The target was ATP-binding protein.

Target sequence: MTQEKITPETKITPHFTYRELTNSATGRRLGLENKPNEQELANIRKTAERLEKIRAWLSKKYGREVSIHVLSCFRSEAVNRAVGGSKTSAHRFGSAADIDAAGISNLQLAKDIIEMRDAGEITFDQLIFEFPERGESGWIHFGCRHHSTERNEIRTATKRGSKDGKTHYPLGLHP

Starting minibinder: MYTDEEIDALSRELREMYPEYVRVVEEVVRNGGRATRRQRRFLRRYEELMIIFRDAMAGHDPD

Every structure and binding outcome described here was predicted by computation, and none was measured.

The first mutant, D8V with V29E and H60R, was predicted to bind more weakly than the starting design, which remained the baseline. In the starting binder, D8 formed a salt bridge with target R134, V29 lay against target R64, and H60 contacted target F131, T167 and Y169. The mutant could not be placed reliably, so its contacts were unknown.

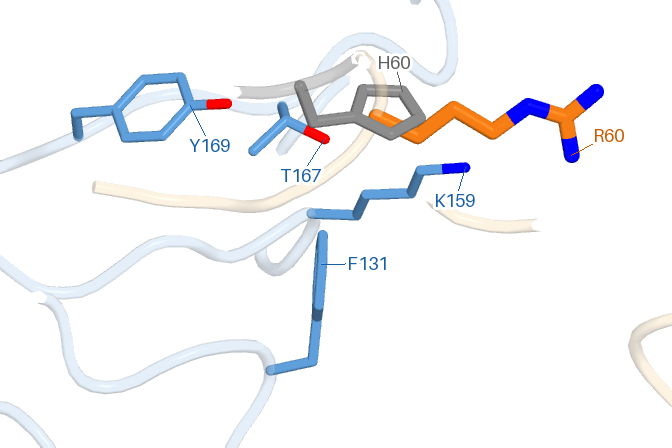
H60R overlaid on the baseline pose, with the old side chain gray, the new one orange and target F131, K159, T167 and Y169 blue. These views use one predicted model apiece and draw its polar contacts as dashes; the description keeps to bonds found in a majority of the models.

With E48D, R54Q and D55W, computed binding went down. Binder E48 and R54 had formed salt bridges with target R28 and D98, respectively, while binder D55 hydrogen-bonded to target A25 and T26. No dependable pose emerged, but glutamine lacks arginine's charge and tryptophan cannot accept hydrogen bonds as aspartate does, so either change may have contributed.

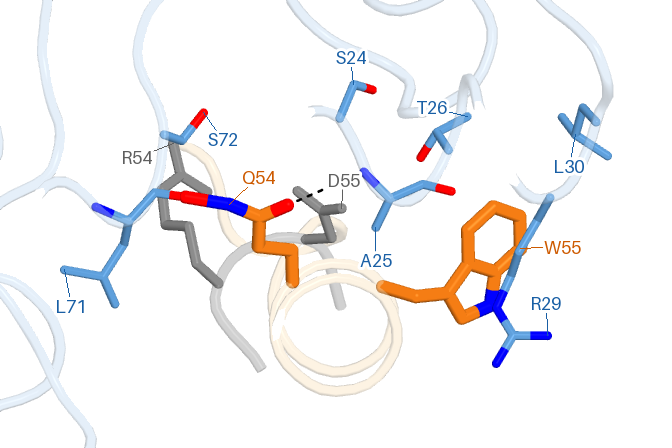
R54Q and D55W, with target S24, A25, T26 and L71.

Combining D8M, R15V and V29L made the modelled interaction much weaker, leaving the binder's position uncertain. The mutations removed both charges facing target R134: the attracting D8 and the repelling R15. Any relief from that repulsion was apparently outweighed.

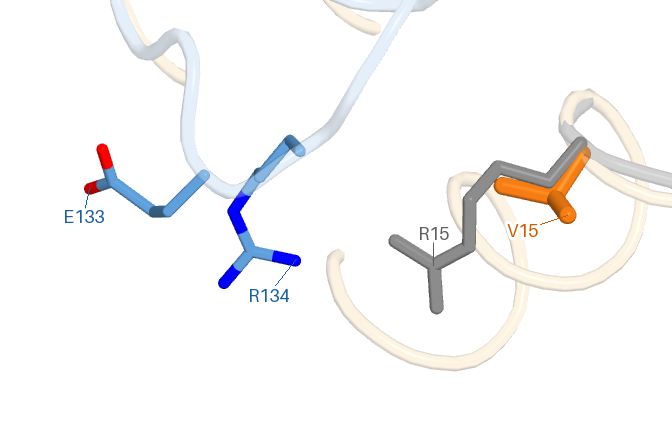
R15V overlaid on the baseline pose, with target E133 and R134.

D8P, I51Y and R54K together were expected to hurt badly. Binder I51 and R54 had both rested on target L71, with R54 also reaching target D98 and W139. There was no reliable model of the new contacts, though proline would forfeit the salt bridge to target R134 and might distort the first helix.

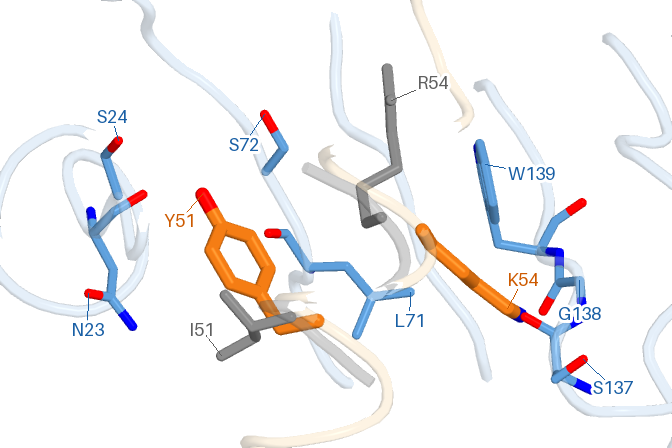
R54K and I51Y overlaid on the baseline pose, with target L71, S72 and W139.

The mutant carrying Y18W, P62G and D63N was predicted to bind far more tightly and became the baseline. Binder Y18 had touched only target E136, whereas the larger tryptophan also covered target I104 and S105. In the binder's tail, glycine gave up proline's packing against target I128 and Y169. Residue 63 exchanged hydrogen bonds with target S86, T88 and R151 for ones with R75 and E130, and settled against target H141. Binder H60 also gained a hydrogen bond to target K159. A broader aromatic surface and a flexible, less acidic tail were both plausible causes, but their effects could not be separated.

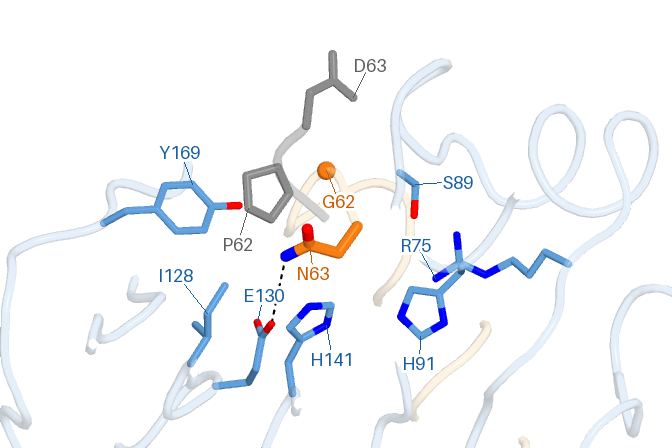
D63N and P62G, with the old binder overlaid on the new pose near target R75, E130, H141 and Y169.

Computed binding fell sharply with M57W, H60N and G62N. Binder M57 had nestled against target F131 and W139, H60 had bonded to target K159 and T167, and G62 had only grazed the surface. The mutant had no trustworthy pose; one possibility was that tryptophan was too bulky for methionine's place.

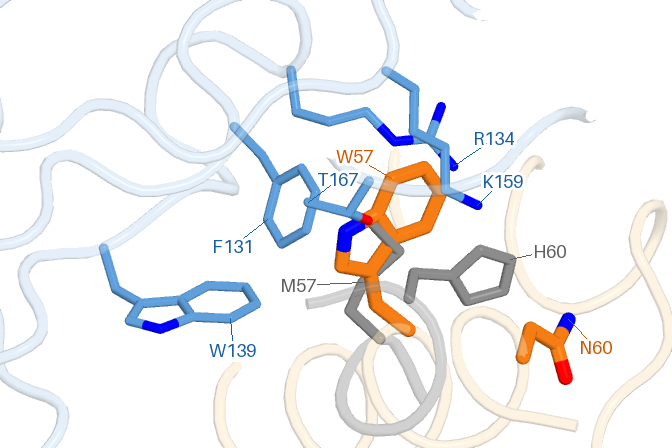
M57W and H60N, with target F131, W139, K159 and T167.

Y2W, R15T and A58F were predicted to be very harmful as a set. Binder residue 2 had little target contact before or after, and T15 kept only a trace of arginine's packing against target R134. Where binder A58 had touched just target V83, phenylalanine also reached L71, S72 and W139. However, binder S11, E47 and M50 lost packing against target R134, H69 and L71, respectively, suggesting that the ring may have fitted at the expense of other contacts.

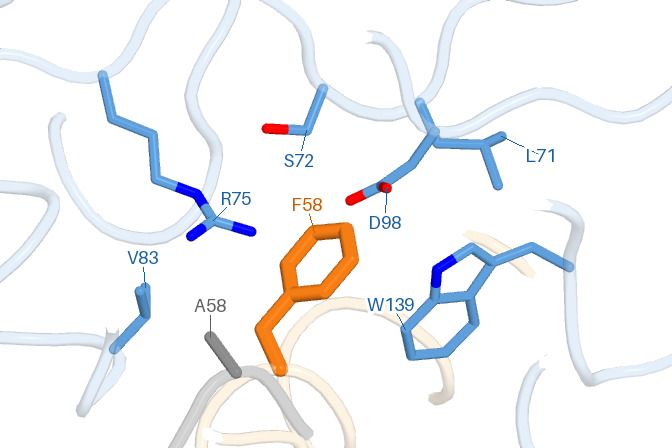
A58F, with target L71, S72, V83 and W139.

R15Q alone strengthened the modelled interaction and was carried into the baseline. Arginine had placed a positive charge beside target R134. Glutamine still lay against that residue and added a hydrogen bond to its backbone. The gain probably came from trading repulsion for this bond, which valine could not form and the shorter threonine had not formed.

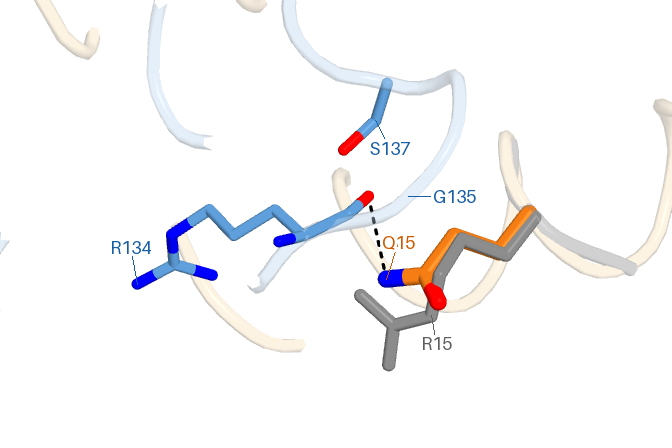
R15Q, with target R134, G135 and S137.

A mutant with R54L, D55Q and A58L was predicted to bind much more weakly. Binder L54 kept arginine's packing partners but lost the salt bridge to target D98. Binder Q55 still bonded to target T26, though no longer to the backbone of A25 and T26, and binder L58 found no partner beyond target V83. Packing alone seemed a poor substitute for the lost polar contacts.

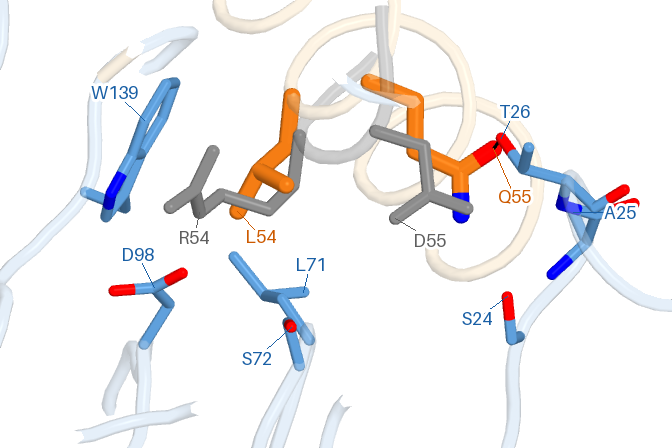
R54L and D55Q, with target A25, T26, L71, D98 and W139.

Y2F, V29S and F53A lowered computed binding. Binder F2 made no lasting contact, and S29 still touched target R64. Binder F53 had lain against target S137 and W139, whereas alanine merely brushed S137. The binder shifted, gaining some contacts but losing those of L14 with target S137 and Q15 with target R134. The missing ring may have helped hold it in position.

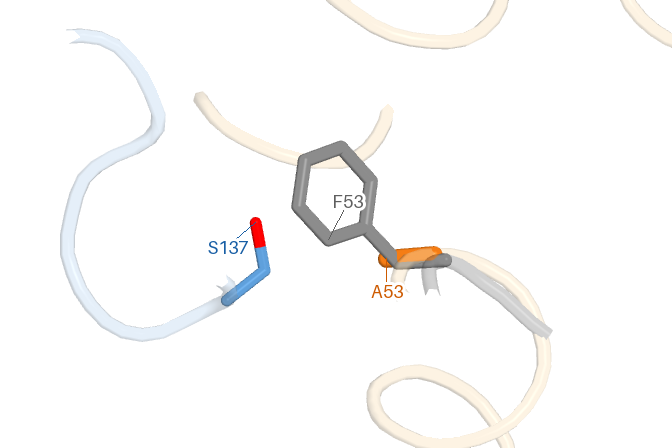
F53A, with the old binder overlaid on the new pose near target S137.

The modelled interaction became far weaker with Q15Y, W18H and N63Y. These replaced the glutamine bonded to target R134, the tryptophan spanning target I104, S105 and E136, and the asparagine bonded to target E130. Without a credible pose, the loss could not be traced to any one site.

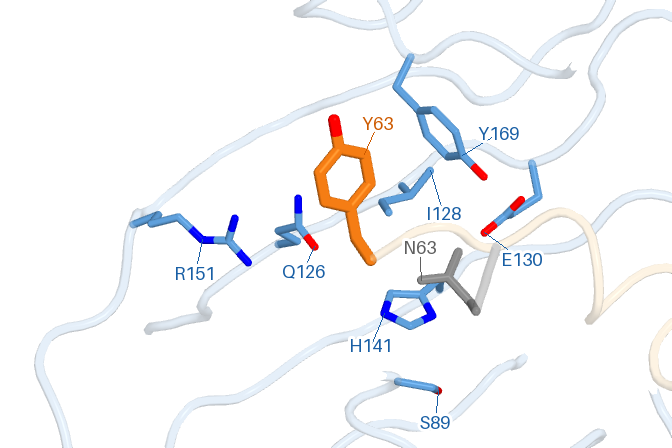
N63Y overlaid on the baseline pose, with target I128, E130, H141 and R151.

W18N, V25R and M57R were expected to hurt greatly. Besides shrinking binder W18, they put charges where V25 had met target A102 and G103 and where M57 had met target F131 and W139. The new arrangement was unresolved, but losing three nonpolar side chains was a plausible cause.

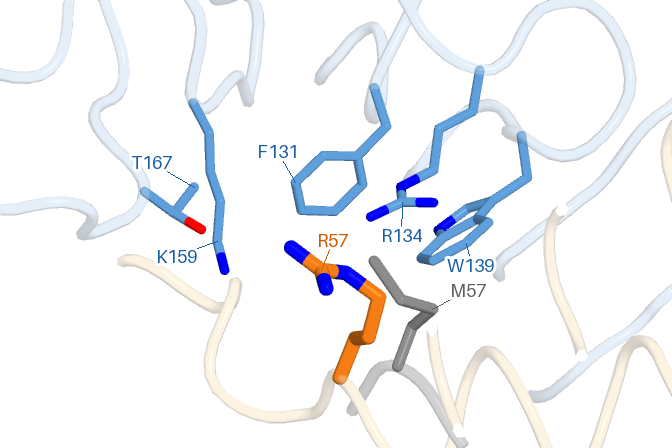
M57R, with target F131, R134, W139 and K159.

With D8W, M57F and N63D, computed binding dropped steeply, and the binder could not be positioned with confidence. The mutations removed the salt bridge to target R134, set a rigid ring in place of methionine by target F131 and W139, and restored an acid where binder N63 had bonded to target E130. Any of these could have been costly.

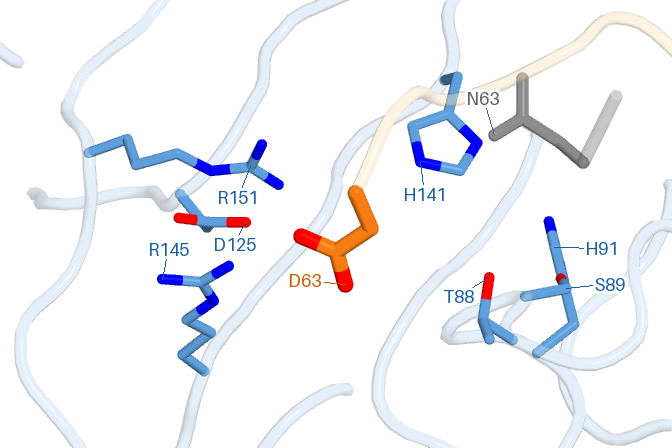
N63D overlaid on the baseline pose, with target S89, H91, H141 and R151.

The combination of E47R, M50R and D55E was predicted to bind more tightly and became the new baseline. Both arginines formed salt bridges with target D100. Binder R47 stayed against target H69, though without glutamate's hydrogen bond, while R50 kept methionine's contact with target L71 and bonded to the target backbone at E136, S137 and G138. Binder E55 preserved the bonds to target A25 and T26 and added one to S24. Better charge pairing and longer reach probably helped, although no mutation was tested alone.

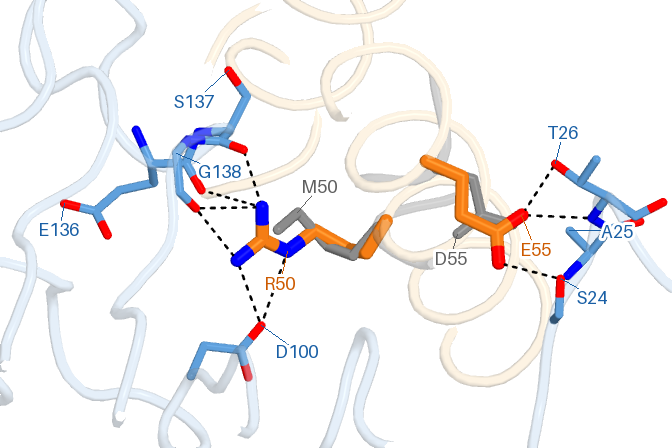
D55E and M50R, with target S24, A25, T26, D100, E136, S137 and G138.

R50A, E55R and G62S were predicted to be severely harmful and yielded no reliable pose. Alanine could not supply binder R50's bonds to target D100 and the nearby backbone. Arginine at binder position 55 put a hydrogen-bond donor where an acceptor had engaged target S24, A25 and T26, a likely mismatch. The sparse contacts of binder G62 said little about serine's effect.

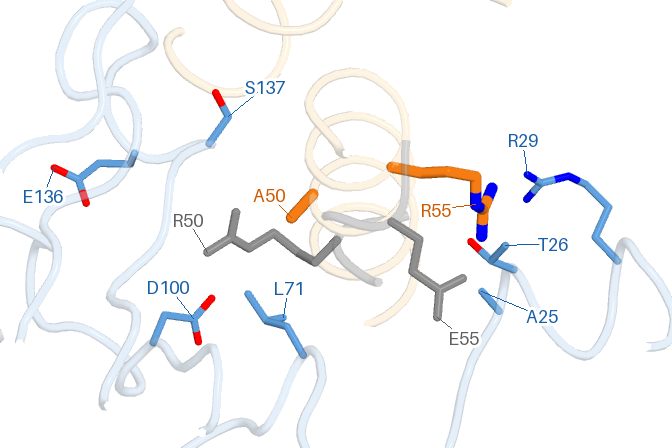
E55R and R50A, with target A25, T26, L71 and D100.

I51V, G59P and D61S left computed binding about unchanged, and the baseline was kept. Binder V51 still rested on target L71, and P59, like glycine, only skimmed target V83 and G84. Binder S61 replaced a repulsion from target E130 with a hydrogen bond but lost packing, while the backbone bond to target Y169 passed to binder G62. Gains and losses may have cancelled.

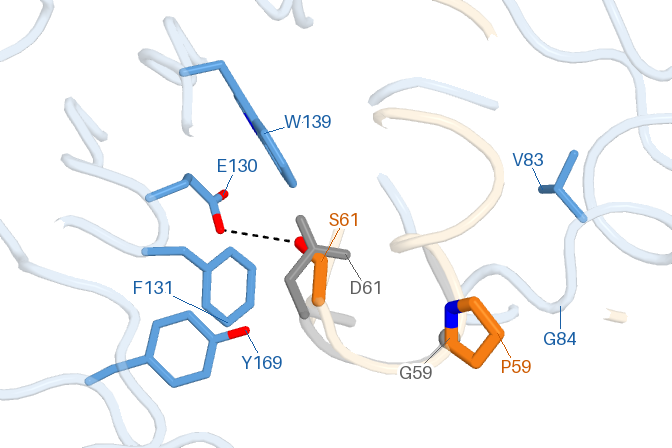
D61S and G59P, with target V83, G84, E130, F131 and Y169.

The best design overall carried R15Q, Y18W, E47R, M50R, D55E, P62G and D63N, and was predicted to bind far more tightly than the start.

Final sequence: MYTDEEIDALSRELQEMWPEYVRVVEEVVRNGGRATRRQRRFLRRYRELRIIFREAMAGHDGN

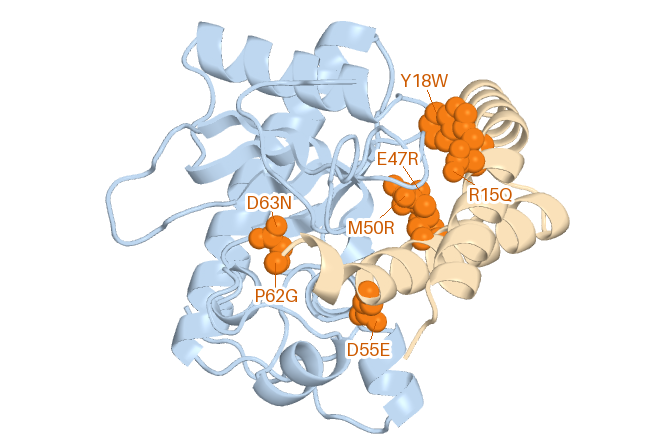
The final complex, with the target pale blue, the binder pale orange and the mutated side chains as orange spheres.

The predictions favored a second helix that matched the target's polar groups: arginines at binder positions 47 and 50 for target D100, arginine at 54 for target D98, and an acid at 55, glutamate in the best design, for target S24 to T26. Around these, they favored nonpolar packing, with isoleucine or valine at 51 on target L71, phenylalanine at 53 and methionine at 57 on target W139, and a small alanine at 58 by target V83. On the first helix, the preferred set was aspartate at 8 and neutral glutamine at 15 beside target R134, plus a broad tryptophan at 18. Toward the tail, it was histidine at 60, glycine at 62 and asparagine at 63.

Predicted binding suffered in mutants that removed the charges at binder positions 8, 50, 54 or 55, shrank W18 or F53, enlarged A58, or replaced M57, H60 or N63. Those changes looked best avoided, though only R15Q was examined alone and the other preferences were inferred from combinations.